A patch of small, greasy side chains is a demanding surface to bind. It offers little to grip, and its shallow contours leave open how much bulk a partner can bring. The site studied here is of this kind: a helix rich in alanine, with a valine and a leucine, flanked by loops carrying prolines, glycine, histidine and arginines. The target is DNA-deoxyinosine glycosylase, and the binder is a small helical protein of 82 residues. No laboratory measurements stand behind these notes: the structures and the binding outcomes are all computational predictions.

Target sequence: MTGEEPRARHFAPVADARTRVLILGSLPGVASLAAGQYYAHPRNGFWRLVGGVIGADLAALPYPARLDALRAAGIGLWDVVGSATRRGSLDQAIRDPEFADLAGLVATLPDLRAIAFNGATAARHGRARLADLWPGERAPDLLALPSSSPAHTLPLAEKARRWDALREYLG

Starting binder sequence: SKSRLEKAADELEKEVSEAKSLTQDEAYELLRKVVQDYDLNAEEIGELAEIVGEVIINQGPNQDLEKLKEAIEKLKEKVRSQ

Predicted starting complex, target first:
């Protein structure tokens, strides 16, 4: 009876002309979809990790203020998967991805210095989609970061040391 | 008195009971509205997502309203047991 499989969709990008670092995830999880917020799951370390990078207690702020803080610090957010099908209760059952127009977004970011991938899935798809967009030496650096997801079991302090690499692009 | 999450669940139940039909997107929009209106924190969002949000994504584009009501009641029961 149902001819279409349900599709999970990404959010609008968080970015503006100040963006120096664009952080790309893979696809919002159910908690993020339910809240309409990037990285909403209580055990996701994203807000603590980025808070450490910019020296602010982001988790203590209301969500809109978190986004304002990111923009002011030169940090943008998006996801590499624009939509995908997901069936059953398993999040890893992502299939038939449609990818976000990363080239289109990046073209609007004149000060972009780095693109950071939040996790291996984002890095794999993001590198493939960005590989040939810049002729020559003006390409932003591409960084793969350990996922902020609690499914990535590296201790938060160790993730924070890896995420500190973002700091050199924000100064 | 009732917690913020239980108040949010009461409002969700009302909205679902008044609906004639809901798409997946409309169901998630109801969740987003109560997250905002009741200023739910990360833990409350996590419980809402686990119990109700998972049911929404698993039902596809058109939502079975009785299953949504059951999920909301399950959320209320969990909150009351805490």
């Amino acid at each position: 009876m149902t001819g279409e499989e349900p599709r999970a969709r990404h959010f609008a990008p968080v970015a503006d002309a100040r963006t120096r670092v664009l952080i790309l995830g893979s696809l919002p999880g159910v908690a993020s979809l339910a809240a309409g917020q990037y990285y909403a799951h209580p055990r996701n370390g994203f807000w603590r990790l980025v808070g450490g990078v910019i020296g602010a207690d982001l988790a203590a702020l209301p969500y809109p203020a978190r986004l304002d803080a990111l923009r002011a610090a030169g940090i943008g957010l998006w996801d590499v998967v624009g939509s995908a099908t997901r069936r059953g209760s398993l999040d890893q059952a992502i299939r038939d991805p449609e990818f976000a127009d990363l080239a289109g977004l990046v073209a609007t970011l004149p000060d972009l210095r780095a693109i950071a991938f939040n996790g291996a899935t984002a890095a794999r798809h993001g590198r493939a989609r960005l590989a040939d967009l810049w002729p020559g030496e003006r390409a932003p650096d591409l960084l793969a970061l350990p996922s902020s997801s609690p499914a990535h079991t590296l201790p938060l302090a160790e993730k924070a040391r890896r995420w500190d690499a973002l700091r050199e692009y924000l100064g | 008195s009732k917690s913020r999450l239980e108040k949010a669940a009461d409002e969700l139940e009302k909205e679902v009971s008044e609906a004639k039909s809901l798409t997946q997107d409309e169901a998630y929009e109801l969740l987003r509205k109560v997250v905002q209106d009741y200023d739910l924190n990360a833990e409350e969002i996590g419980e809402l997502a686990e119990i109700v949000g998972e049911v929404i994504i698993n039902q596809g584009p058109n939502q079975d309203l009785e299953k949504l009501k059951e999920a909301i009641e399950k959320l209320k029961e969990k909150v009351r047991s805490q």

In the starting model, binder helices 2 and 3 cover the site. From helix 2, Y28 packs against target L33 and A34, L31 against A34, and V35 against A35. R32 hydrogen-bonds through its side chain to the backbone of L33, pairs backbone to backbone with A34, and lies against A35 and G36. From helix 3, A49 sits on V30 and A31, I45 on A35, and A42 and E43 on P42, while E54 and I57 reach V30. Each variant below is compared with the parent sequence, the best design so far.

## Variant 1: R32V

The substitution R32V, in binder helix 2, is predicted to bind far more weakly, so the parent sequence stays as it is. In the parent, R32 combines a side-chain hydrogen bond to L33's backbone with packing on A35 and G36. The variant yields no binding pose reliable enough to read contacts from. A likely reason is that valine, being nonpolar, cannot replace the side-chain hydrogen bond.

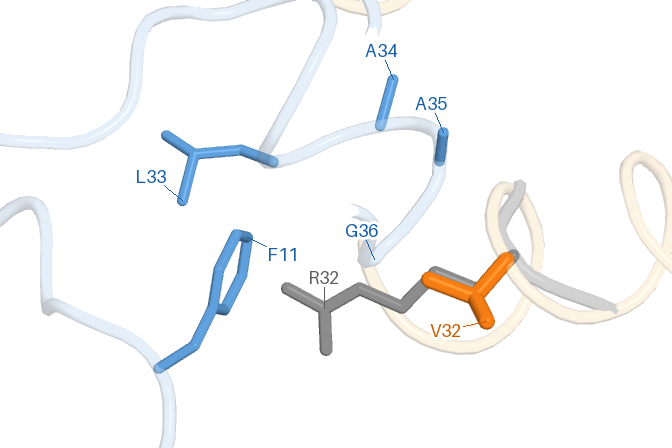
Close-up of R32V laid onto the earlier design's pose, with the old side chain in gray, the new one in orange and target residues F11, L33, A34, A35 and G36 in blue. These views use one predicted model apiece and draw its polar contacts as dashes; some don't hold up in repeat predictions, and the text doesn't count them.

## Variant 2: R32L

With R32L, predicted binding is again far weaker, and the parent is unchanged. Leucine is larger than valine but equally nonpolar, and once more no trustworthy placement emerges. The same inference fits: greasy bulk does not make up for arginine's lost polar contact with the backbone of L33.

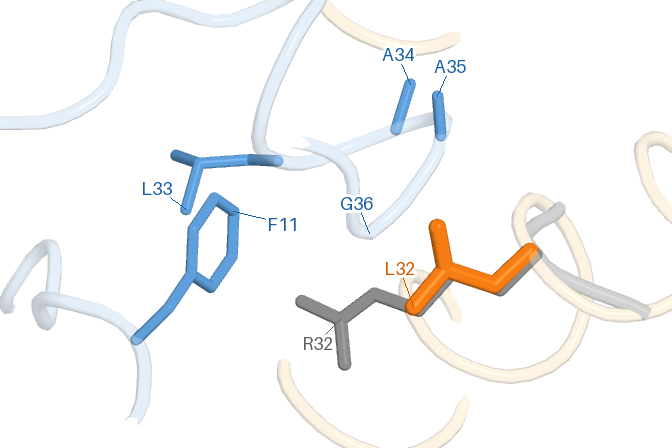
Close-up of R32L laid onto the earlier design's pose, with target residues F11, L33, A34, A35 and G36.

## Variant 3: Q24A/Y28F

Two helix 2 substitutions arrive together, Q24A and Y28F, and the pair is predicted to bind far more weakly. The parent is kept. Q24 only grazes target P6 and R7, whereas Y28 packs on L33 and A34. The variant's pose is too uncertain to show what replaces these contacts. Both changes remove a polar group, which may matter, but the pair cannot say which one does the harm.

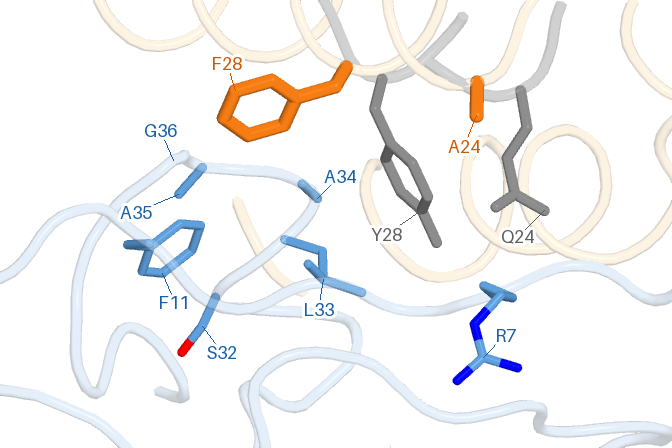
Close-up of Q24A/Y28F laid onto the earlier design's pose, with target residues R7, F11, S32, L33, A34, A35 and G36.

## Variant 4: I57E

I57E, in helix 3, is predicted to bind more tightly, and it becomes the new parent sequence. I57 packs on V30, and E57 keeps that contact. Elsewhere, binder D25 gains a salt bridge with target R9. One plausible reading is that added negative charge suits the side of the site where the basic R9 lies.

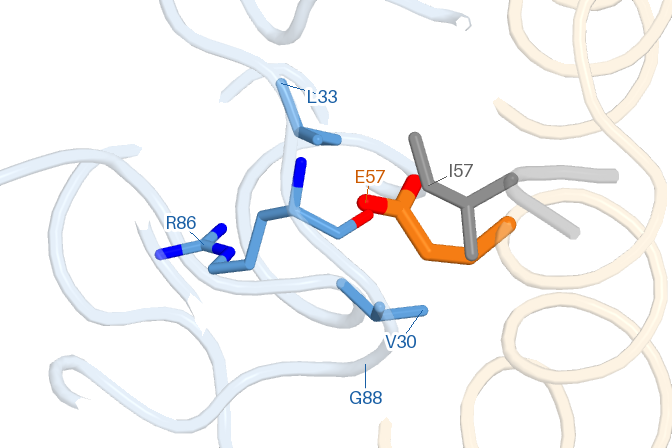
Close-up of I57E, with target residues V30, L33, R86 and G88.

## Variant 5: Q24L/Y28V

Now Q24L and Y28V are made together on the I57E parent. Predicted binding is far weaker, and the parent stands. Before the change, Q24 packs on P6 and Y28 on L33 and A34; afterwards the interface is not confidently defined. Valine has neither the aromatic ring nor the hydroxyl of tyrosine, a probable loss at position 28, though Q24L may contribute too.

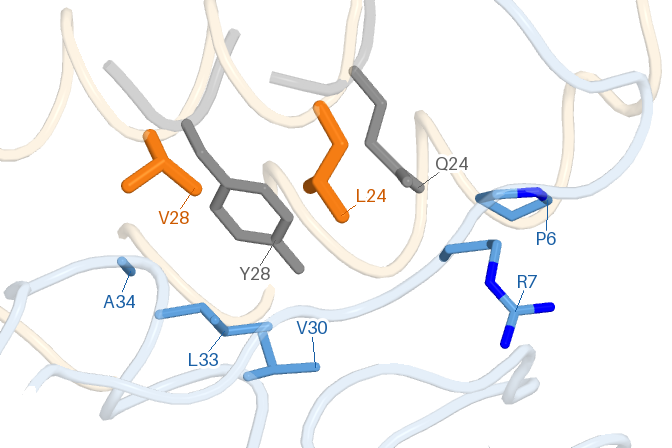
Close-up of Q24L/Y28V laid onto the earlier design's pose, with target residues P6, R7, V30, L33 and A34.

## Variant 6: L31Y/E54R

This variant joins L31Y in helix 2 to E54R in helix 3. It is predicted to bind far more weakly, leaving the parent in place. L31 packs on A34, while E54 packs on V30 and hydrogen-bonds to target S89. Neither new side chain has a dependable position. Tyrosine is bulkier than leucine and arginine reverses glutamate's charge; either could be at fault, and the variant does not separate them.

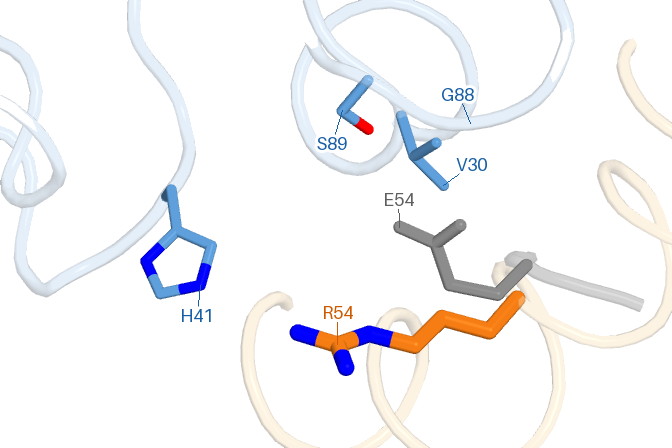
Close-up of E54R, with target residues V30, H41, G88 and S89.

## Variant 7: E18A/R32K

E18A, in helix 1, is combined with R32K. The outcome is far weaker predicted binding, and the parent does not change. E18 has no lasting contact with the target, so suspicion falls on position 32, although the pairing prevents proof. Lysine keeps the positive charge of arginine but not its hydrogen-bonding group, which suggests that charge alone is not enough here. Again, the variant gives no pose to trust.

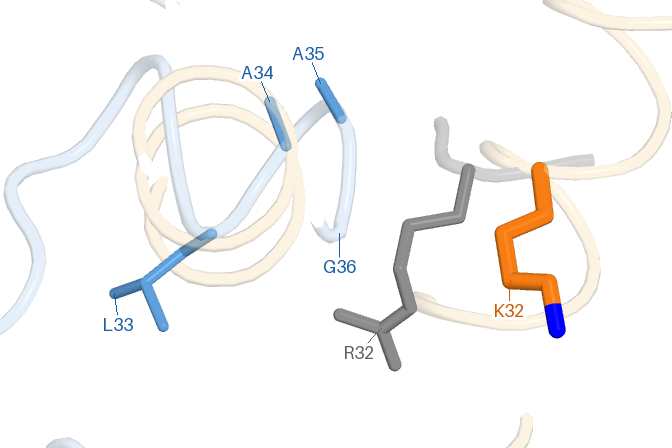
Close-up of R32K laid onto the earlier design's pose, with target residues L33, A34, A35 and G36.

## Variant 8: Y28F

Y28F is now tested by itself. It is predicted to bind more weakly, so the parent keeps its tyrosine. The contacts do not explain this: F28 still packs on L33 and A34 and even adds V30. Since the substitution removes only a hydroxyl, that polar group probably helps in some way the contacts do not reveal.

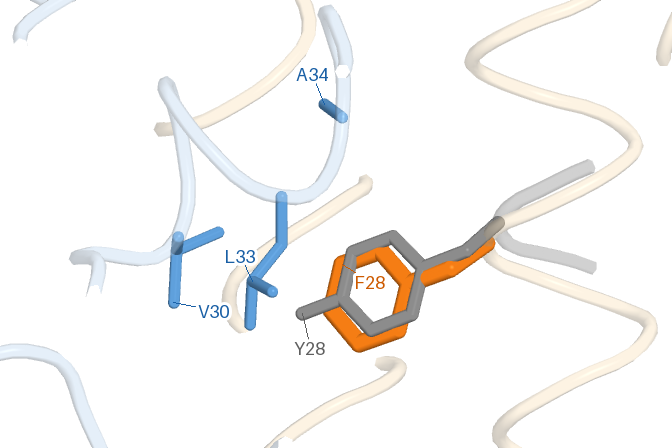
Close-up of Y28F, with target residues V30, L33 and A34.

## Variant 9: A49F

A49F, in helix 3, is predicted to bind far more weakly, and the parent is retained. A49 is a small residue resting on V30 and A31. With phenylalanine there, the predicted complex loses its definition. The much larger ring probably cannot fit in the space that alanine occupies.

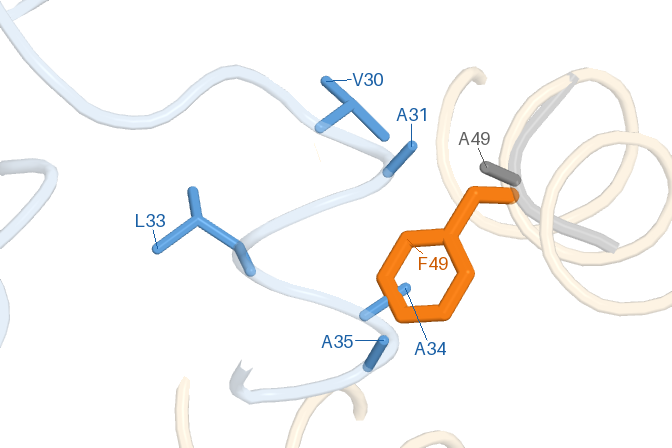
Close-up of A49F laid onto the earlier design's pose, with target residues V30, A31, L33, A34 and A35.

## Variant 10: R32Y/E50T

R32Y comes with E50T, a helix 3 substitution. Predicted binding is far weaker, and the parent remains. R32 has its familiar contacts with L33, A34, A35 and G36, while E50 has no stable contact with the target. Tyrosine is polar but uncharged and shaped quite differently from arginine, so it may be a poor stand-in. E50T cannot be cleared of blame, and no firm pose is available to help.

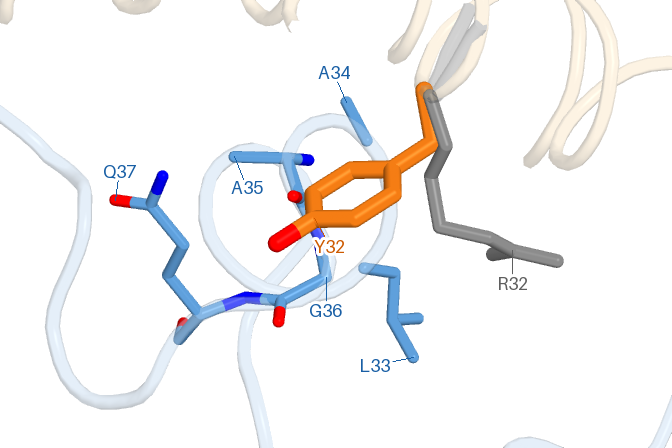
Close-up of R32Y laid onto the earlier design's pose, with target residues L33, A34, A35, G36 and Q37.

## Variant 11: L48M/E50D

Two helix 3 substitutions, L48M and E50D, give a variant that is predicted to bind more tightly. Both are carried forward in the new parent sequence. Neither original residue holds a steady contact with the target. Afterwards, M48 just reaches A34, while D50 hydrogen-bonds to H41, packs on it, and forms a salt bridge with R43. The opposite charges of D50 and R43 offer a sensible explanation, but the two substitutions are not tested apart.

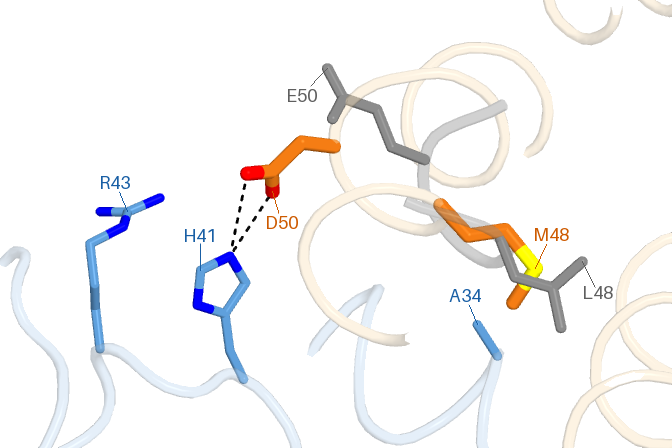
Close-up of L48M/E50D, with target residues A34, H41 and R43.

## Variant 12: R32G/E54Q

R32G and E54Q are introduced together, and the variant is predicted to bind far more weakly. The parent is unaltered. R32 holds the backbone of L33 and packs on A34, A35 and G36; E54 packs on V30. Glycine has no side chain with which to do R32's work, a likely cause of the loss, though E54Q also removes a charge. The resulting pose is not reliable.

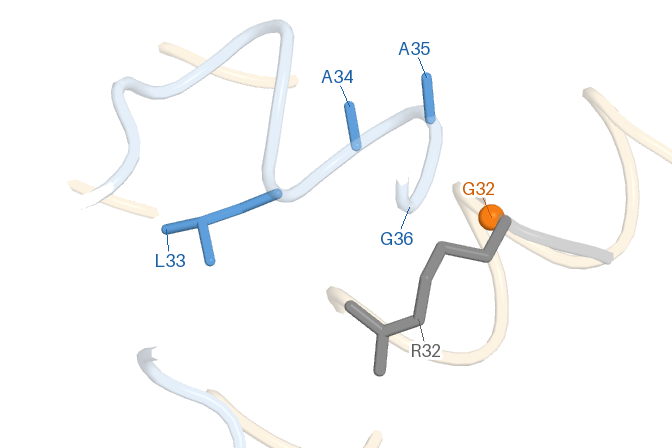
Close-up of R32G laid onto the earlier design's pose, with target residues L33, A34, A35 and G36.

## Variant 13: L31F/K67E

L31F is paired with K67E in helix 4, and predicted binding becomes far weaker. The parent holds. F31 still packs on A34, as L31 does, and position 67 lacks a steady target contact before and after. The losses appear in helix 3, where E43 no longer packs on P42 nor A49 on V30. Perhaps the larger aromatic ring shifts the neighboring packing, but K67E is not excluded.

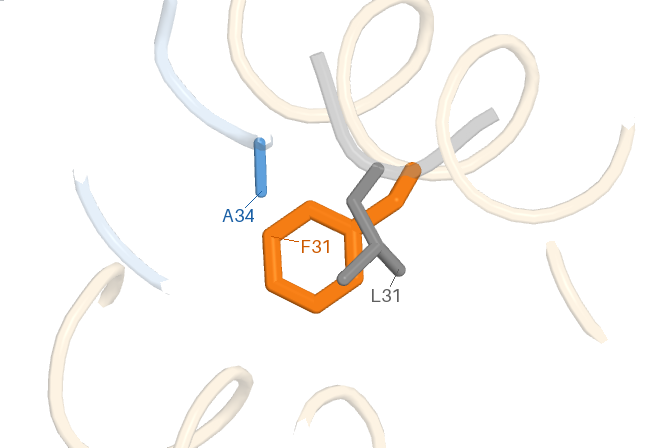
Close-up of L31F, with target residue A34.

## Variant 14: D25Y

D25Y, in helix 2, leaves predicted binding essentially unchanged, and the parent sequence is kept. In this parent D25 makes only slight contact with P6, whereas Y25 packs on R7. The new aromatic contact may simply offset the lost negative charge.

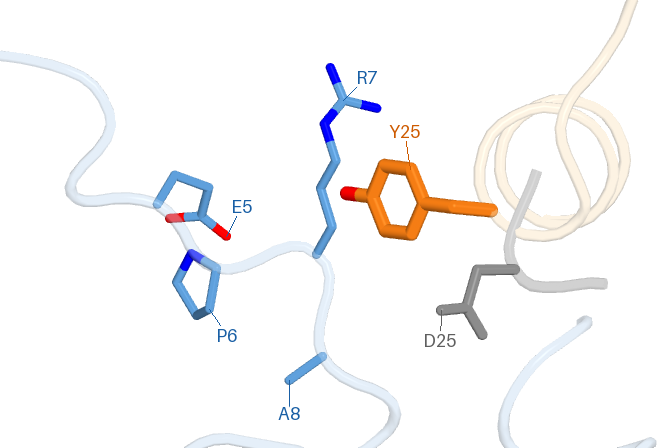
Close-up of D25Y, with target residues E5, P6, R7 and A8.

## Variant 15: G46K

G46K, in helix 3, is predicted to bind far more weakly, so the parent is again retained. G46 lightly touches H41 and P42. Lysine puts a long, charged side chain where there was none, and probably crowds this close approach. The variant has no well-defined pose.

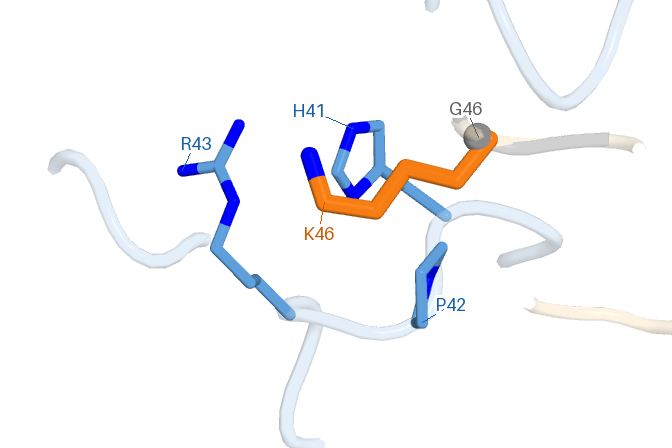
Close-up of G46K laid onto the earlier design's pose, with target residues H41, P42 and R43.

## The final design

The best design carries I57E, L48M and E50D, and is predicted to bind far more tightly than the starting binder.

Final binder sequence: SKSRLEKAADELEKEVSEAKSLTQDEAYELLRKVVQDYDLNAEEIGEMADIVGEVIENQGPNQDLEKLKEAIEKLKEKVRSQ

Its modelled interface is confident. E57 forms a salt bridge with R9 and packs on V30, Q24 hydrogen-bonds to R9, and D50 engages H41 and R43. The original helix 2 contacts with L33, A34, A35 and G36 persist.

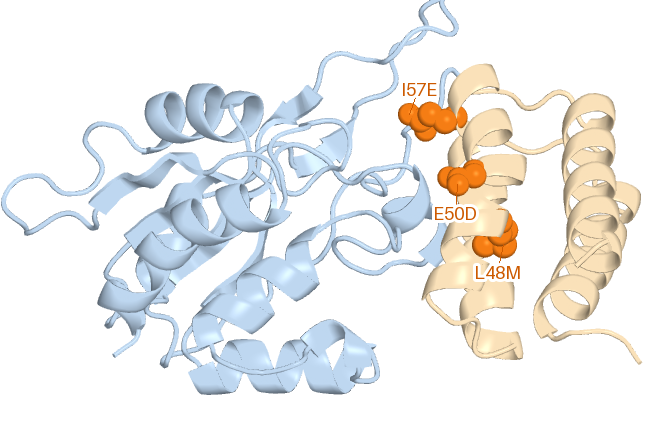
The whole final complex, with the target in pale blue, the binder in pale orange, and the side chains that differ from the start (I57E, L48M and E50D) as orange spheres.

## What this target wants from a binder

The predictions favor arginine at position 32, where it meets the backbone of L33 and the small residues beside it. Valine and leucine fail there on their own; lysine, tyrosine and glycine fail in company with other substitutions. Position 28 favors tyrosine over phenylalanine, and valine also fares badly, though only alongside Q24L. Leucine at 31 looks preferable to larger aromatics against A34, with the caution that both were tested in pairs.

On helix 3, the predictions favor staying small where the helix runs close to the target: alanine at 49, glycine at 46. Acidic side chains suit the edges, with glutamate at 57 near R9 and aspartate at 50 near H41 and R43, the latter tested only with L48M. Keeping glutamate at 54 seems prudent, but its replacements were never tested alone. Position 25 is more tolerant, accepting tyrosine without clear gain or loss. The things to avoid are bulk over the small helix residues and the loss of R32's polar grip.